User: The target is a MarR family DNA-binding transcriptional regulator.

Target sequence: MTVRWLDAREQRAWRSLMTVQEDLPEFLDRKLRQRSGLSRADYEVLAHLSEAPEGQLRSFELGGLLRWEKSRLSQHLGRMQTRGLVVRSRCATDQRGAVIAISPLGRERIEEAAPEHVADVREVLIDHLSEAELELLIQVGDKVRERVEQLGRGRTDGDETSGEGADRPGDADLGGSRPPRLRG

Starting minibinder: SSEEERRRARLRRLFKEAFRSWFADEGDDDEEFEREAEEAFEAVLRRYGPRAEWLIRRLARYFN

A model of the two together, with the target as the first chain:
């Protein structure tokens, strides 16, 4: 069996991507915690809830938006509830699962945290990129996402026939109002 | 309207598949589960209005 190793340029590109993947979240998550006391997971939960109608989502919806397994979501929401950031309750019509609502304290925390978080993202990354670099970043991200979907278990022929131009990178503005400019 | 009916039917199918995936480990009466899934779908349409399609497609991408 012969391994097709990366050449020198390919290896530098790969290492650069991996370094960004490691360093950027570490810096941003540290700043977020220092300024707001929120972890990244806390922030993402609160951001989704704050944008939802009436500040509420079913656990099923929230899990799908976060791409978290049911057990991880339940455990994390339990910790957030203990801190007074969210409230869990039963669905009004005896539907299965729980409804998760942002609390007044949770809303205060996300409203204070989001502007500072966006400012940190701009300072460390966005404001240093040219328009061409932003476009290139979008293109590379789209290519990788598409390949991951094609190679993944969820990529049966049905996905492409059912995705009638509705699946877009970012997903922000399909079918309605956009998520916040930066969610996590 | 024929276009709208097909679009709505596709969204319903995508939503119900995601809904079943999330609750798959709870084993239920198929008739009662189906009724509950339909009610949940309609609730999403009412609550999210124009944004409902975006939400449903995102859920489908994660669970499928």
């Amino acid at each position: 069996m012969t391994v097709r190793w990366l050449d020198a340029r390919e290896q530098r590109a790969w290492r650069s991507l991996m370094t960004v993947q490691e360093d950027l979240p570490e810096f941003l998550d540290r700043k977020l915690r220092q300024r707001s006391g929120l972890s990244r997971a806390d922030y993402e939960v609160l951001a989704h809830l704050s944008e939802a109608p009436e500040g509420q989502l079913r656990s099923f919806e929230l899990g799908g938006l976060l791409r978290w397994e049911k057990s991880r979501l339940s455990q994390h929401l339990g910790r957030m509830q203990t801190r007074g950031l969210v409230v869990r309750s039963r669905c009004a019509t005896d539907q299965r699962g729980a409804v998760i609502a942002i609390s007044p304290l949770g809303r205060e925390r996300i409203e204070e945290a989001a502007p500072e978080h966006v400012a940190d993202v701009r300072e460390v990354l966005i404001d240093h990129l040219s328009e061409a670099e932003l476009e290139l970043l979008i293109q590379v991200g789209d290519k990788v996402r598409e390949r991951v979907e094609q190679l993944g278990r969820g990529r049966t022929d049905g996905d492409e026939t059912s995705g009638e131009g509705a699946d877009r990178p970012g997903d922000a503005d399909l079918g309605g109002s956009r998520p916040p400019r930066l969610r996590g | 309207s024929s276009e709208e009916e097909r679009r709505r039917a596709r969204l319903r199918r995508l939503f119900k598949e995601a809904f079943r995936s999330w609750f798959a480990d709870e084993g239920d009466d198929d008739e009662e589960f189906e009724r509950e899934a339909e009610e949940a779908f309609e609730a999403v349409l009412r609550r999210y209005g124009p944004r409902a399609e975006w939400l449903i497609r995102r859920l489908a991408r994660y669970f499928n």

All structures and binding effects here are computed predictions, not measurements.

Does the binder variant L55I/R57I retain less affinity for the target than the starting design?

Advisor: Yes, it is predicted to retain far less. In the binder's third helix, L55 rests on target L65 and R57 on target A166, whereas the variant has no reliable bound position. Two β-branched isoleucines may strain the helix, though their effects cannot be separated. The starting design remains the parent, the best design so far.

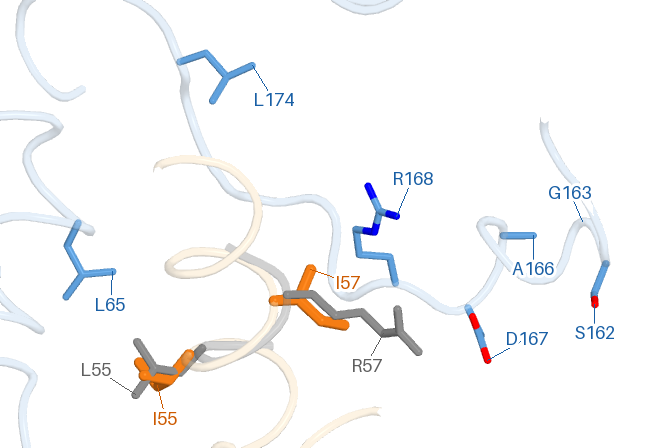
Binder substitutions L55I/R57I near target L65 and A166, with old side chains gray, new ones orange and target residues blue. Here and below, any dashes link polar atoms that lie close in one sampled model; the text counts only contacts that most of the models share.

User: Say whether W22Q/E53I/Y62H raises binding.

Advisor: It doesn't; predicted binding falls sharply. W22, in the binder's first helix, nestles among target S59, F60, G63, K70 and L73. In the third helix, Y62 meets target G64, R67 and W68, while E53 only grazes the target. The variant cannot be placed with confidence, plausibly because glutamine cannot fill the space of the broad tryptophan ring.

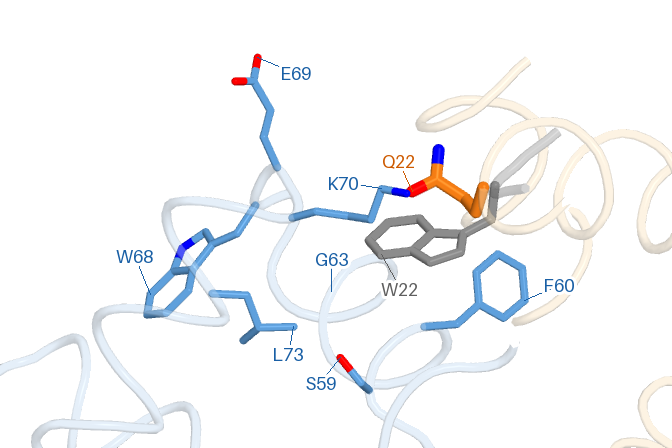
W22Q with target S59, F60, G63, K70 and L73.

User: Which direction does binding move with R10K/R47Y/F63M?

Advisor: Steeply downward, in the prediction. Binder R10 has no lasting target contact, but R47 in the second helix forms a salt bridge with target E54 and hydrogen bonds to the backbone of target P53 and Q56. Binder F63 lies against target F60 and G64. No clear binding mode survives, which may reflect the lost charge, the lost phenyl ring or both.

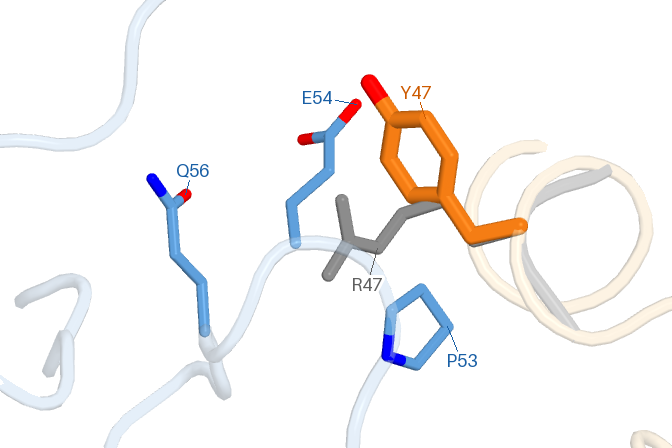
R47Y laid onto the parent's pose, with target P53, E54 and Q56.

User: Gain, loss or no change from F33M/A43E/Y62V?

Advisor: A predicted gain, so this becomes the parent. In the second helix, M33 takes over phenylalanine's packing against target R96, and E43 just reaches target R58 and Q95, where alanine had no steady contact. V62 still touches target R67 but gives up target G64 and a hydrogen bond to the target W68 backbone. Glutamate near arginine may help, but the contacts do not clearly explain the gain.

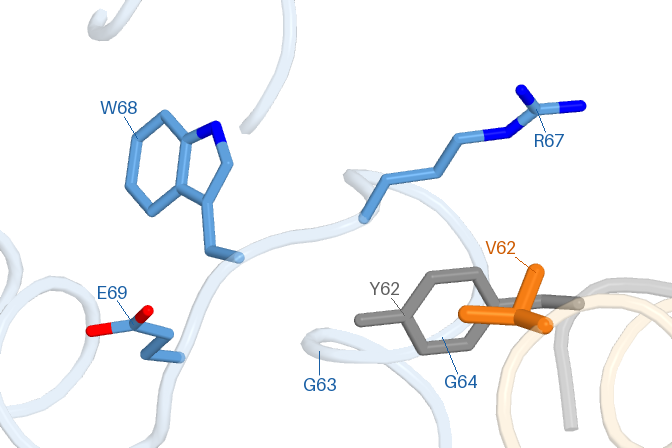
Y62V with target G64, R67 and W68.

User: Rank E32Y/Y48K/R57H against the parent: which binds more strongly?

Advisor: The parent, by a wide predicted margin. Binder Y48, in the second helix, sits against target P53, while E32 only brushes target R96 and R57 has no steady partner. The variant has no dependable pose. Lysine may suit the proline surface poorly, but the other substitutions could also be responsible.

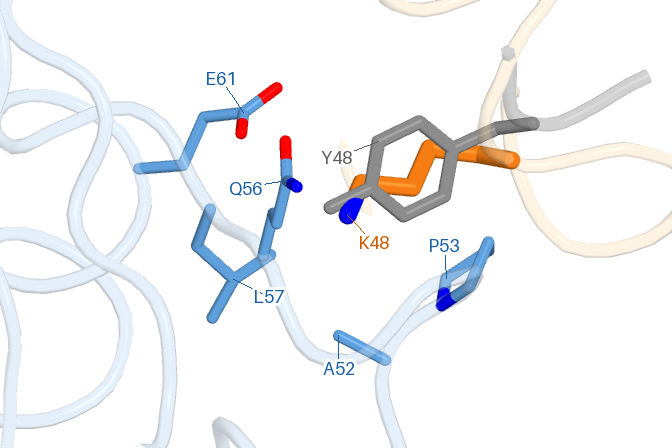
Y48K with target P53, Q56 and L57.

User: Explain what R61D does to binding.

Advisor: It leaves predicted binding about unchanged, and the parent stays. In the third helix, R61 touches target E149 but lies near the like charge of target R168. Aspartate instead forms a salt bridge with target R67. The binder shifts, gaining contacts through W22 and losing others through A18, F19 and Y48, so the effects may cancel.

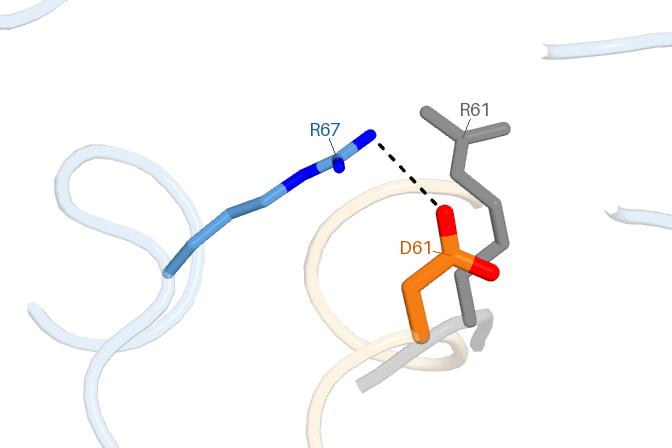
R61D with target R67, the parent laid onto the variant's pose.

User: Does W22D/R47S retain less affinity than the parent?

Advisor: Yes, far less is expected. Aspartate removes the binder ring lodged between target F60, K70 and L73, and serine cannot reproduce arginine's salt bridges to target E54 and E61. No convincing complex emerges. Both positions look like anchors, although neither is changed alone.

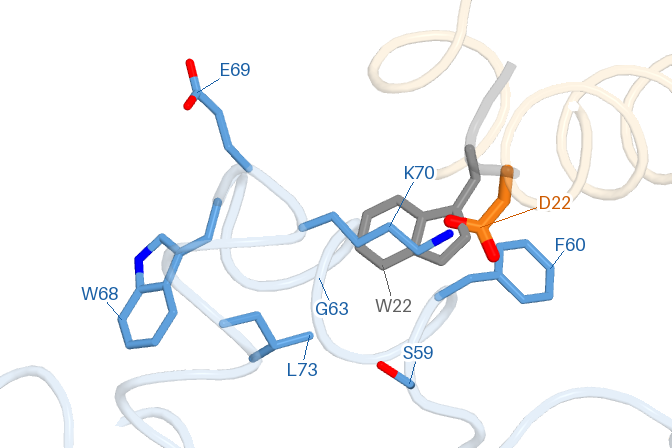
W22D with target F60, G63, K70 and L73.

User: Say whether R61Y raises binding.

Advisor: It doesn't; it greatly lowers modelled binding. Tyrosine touches target E149 as arginine does, but binder F19 loses target R96 and binder R58 stops packing against target L65. Since aspartate is tolerated here, the bulky ring is a likelier cause than the missing positive charge.

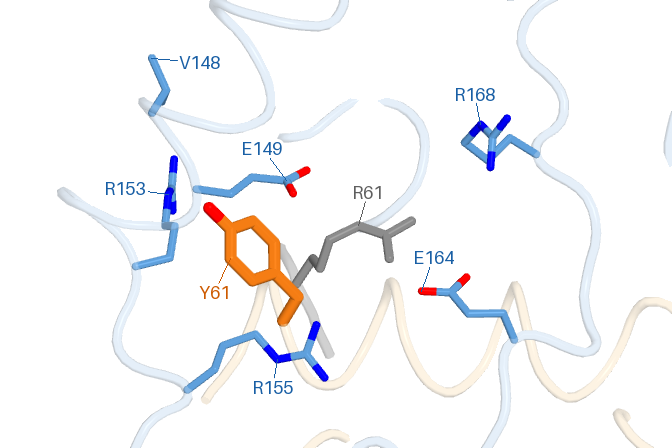
R61Y with target E149, R153 and R168.

User: Which direction does binding move with Y48Q?

Advisor: Nowhere; the prediction stays about flat, and the parent is kept. Glutamine preserves the contact with target P53, suggesting that a ring is not essential here. Elsewhere, binder L55 gains a contact with target E61, while binder R58 loses its hydrogen bond to the target L65 backbone.

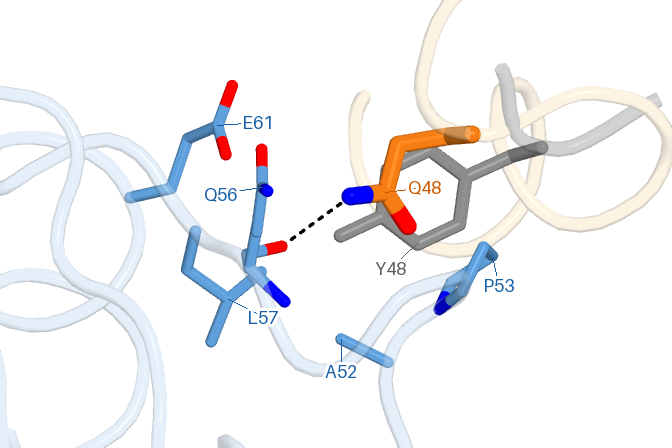
Y48Q with target P53, L57 and E61.

User: Gain, loss or no change from D25L/W54V?

Advisor: A large predicted loss. D25, in a binder loop, forms a salt bridge with target K70 that leucine cannot make. W54, in the third helix, spans target L65, R168 and P169, of which valine reaches only P169. The binder also shifts, and either the lost charge pair or the reduced packing could be the cause.

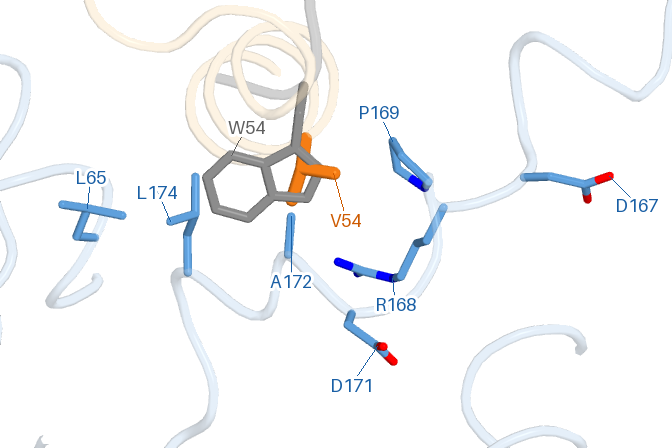
W54V with target L65, R168 and P169.

User: Rank M33N/E43Q against the parent.

Advisor: The parent is predicted to bind more strongly. The shorter, polar N33 hardly reaches target R96, which methionine lies against. Q43 still skims target R58 but has no complementary charge. Both changes may loosen the second helix's hold; the binder moves, and its R47 loses a hydrogen bond to the target Q56 backbone.

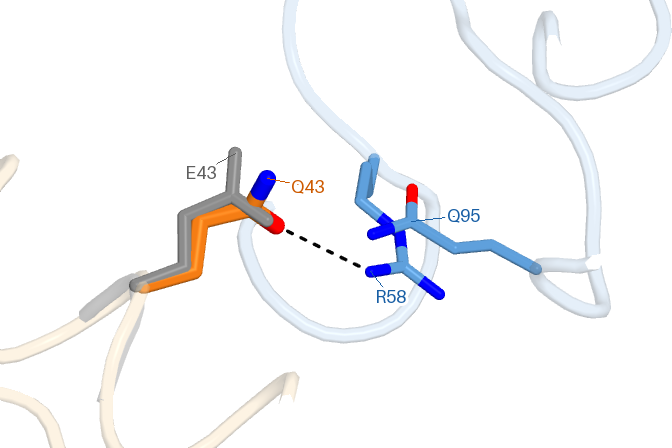
E43Q with target R58 and Q95, the parent laid onto the variant's pose.

User: Explain what R58Y/R61L does to binding.

Advisor: It impairs predicted binding. Binder R58, in the third helix, hydrogen bonds to the backbone of target G64 and L65. Tyrosine keeps the packing on target L65 but exchanges those bonds for one to target R67, while L61 only grazes target E149 and R153. The backbone bonds may be worth more than relief from nearby positive charges.

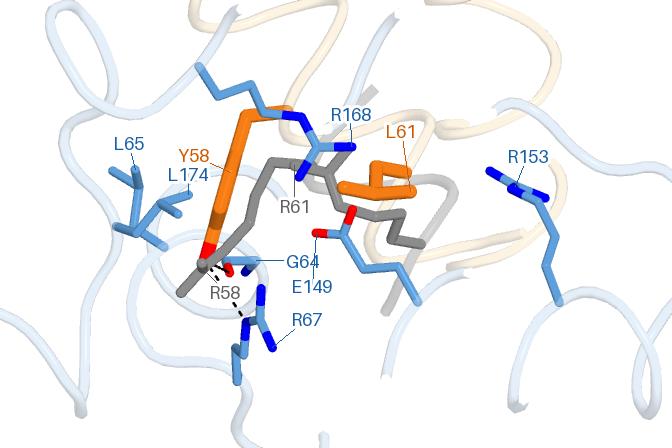
R58Y/R61L with target G64, L65, R67 and E149.

User: Does F23H retain less affinity than the parent?

Advisor: No, it is predicted to hold more, and it becomes the parent. In the first helix, F23 contacts target F60 and R96. Histidine keeps the latter contact, and neighbouring binder W22 regains target S59. A smaller, polar ring may suit the arginine's surroundings while letting the tryptophan settle.

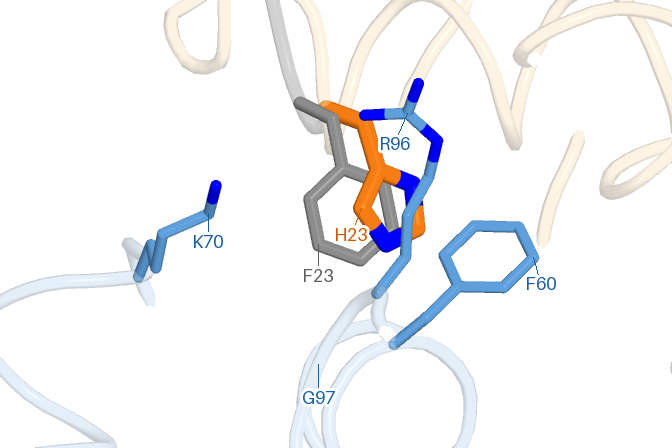
F23H with target F60, K70 and R96.

User: Say whether L55F raises binding.

Advisor: It doesn't; computed binding drops steeply. Phenylalanine keeps leucine's contact with target L65 and adds target E61. However, binder R58 loses its hydrogen bond to the target G64 backbone, and binder F63 loses target G63. The larger ring may push its neighbours out of place.

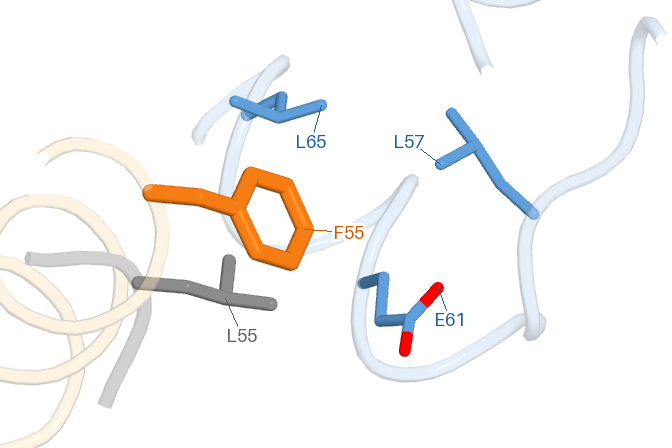
L55F with target L57, E61 and L65.

User: Which direction does binding move with Y48F/R61D?

Advisor: Upward in the prediction, and both substitutions enter the parent. The binder shifts, and F48 keeps target P53 while adding target L57, a nonpolar contact that may favor a ring without a hydroxyl. R61 only brushed target E149, and D61 has no steady partner. R61D alone was neutral in an earlier parent, which hints at a role for F48, but the pair may act together.

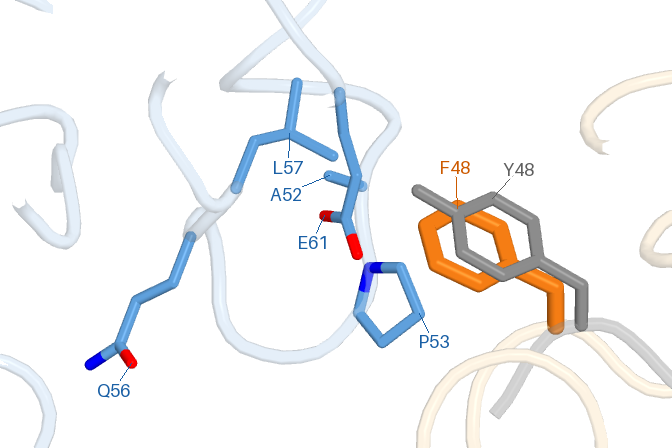
Y48F with target P53 and L57.

User: Gain, loss or no change from E36D?

Advisor: Essentially no predicted change, so E36 stays. Either acid at this second-helix position forms a salt bridge with target R96, despite the nearby negative charge of target D94. The shorter aspartate loses a hydrogen bond to the target Q95 backbone, while binder E26 gains a salt bridge to target R96, perhaps compensating.

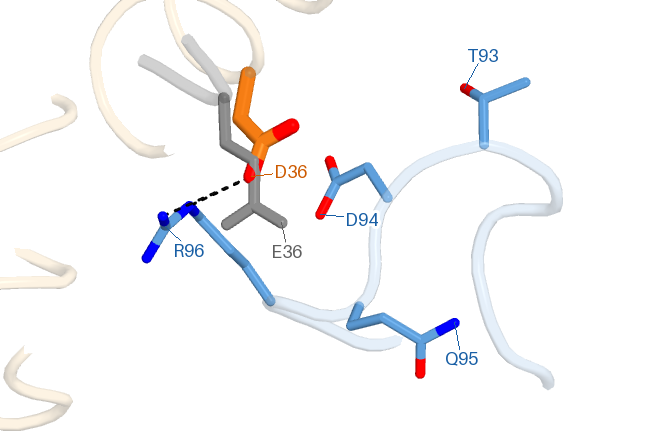
E36D with target D94, Q95 and R96.

User: Rank W54H against the parent: which binds more strongly?

Advisor: Neither; they look equivalent in the prediction, and W54 is kept. Tryptophan lies against target L65, A172 and D173, whereas histidine scarcely meets target P169. Binder F19 regains target R96, and binder E39 hydrogen bonds to target T93. These gains may offset the loss, or the tryptophan's packing may contribute little.

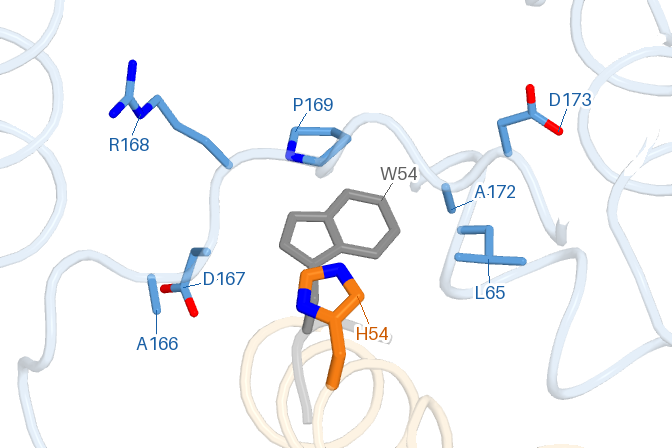
W54H with target L65, P169, A172 and D173.

User: Which design is best overall, and what does this target want from a binder?

Advisor: The best carries F23H/F33M/A43E/Y48F/R61D/Y62V. It is predicted to bind far better than the starting design, with a confidently modelled interface.

Its sequence: SSEEERRRARLRRLFKEAFRSWHADEGDDDEEMEREAEEAFEEVLRRFGPRAEWLIRRLADVFN

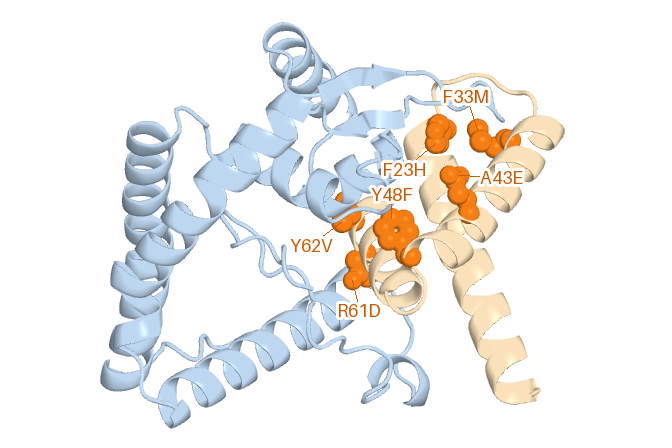
The final complex, with the target pale blue, the binder pale orange and side chains that differ from the start as orange spheres.

The predictions favor a nonpolar cluster around target F60, supplied by binder F15, A18, F19, W22, L59 and F63, with the tryptophan also reaching target K70 and L73. Complementary charges surround it: binder D25 and E26 pair with target K70, binder E36 with target R96, binder E43 with target R58, and binder R47 with target E54. Much of this rests on contacts and combined substitutions, so individual contributions remain uncertain.

Single substitutions favor histidine over phenylalanine at binder position 23, and leucine over phenylalanine at 55. The best design also places M33 on target R96, F48 on target P53 and L57, and V62 on target R67, with binder R58 bonding to the target backbone. Binder position 36 accepts either acid, 54 accepts histidine, and 61 accepts aspartate.

The predictions argue against phenylalanine at binder position 55, tyrosine at 61, and combinations that remove binder W22, D25, R47 or R58. An added contact is no guarantee of improvement when neighbouring residues lose theirs.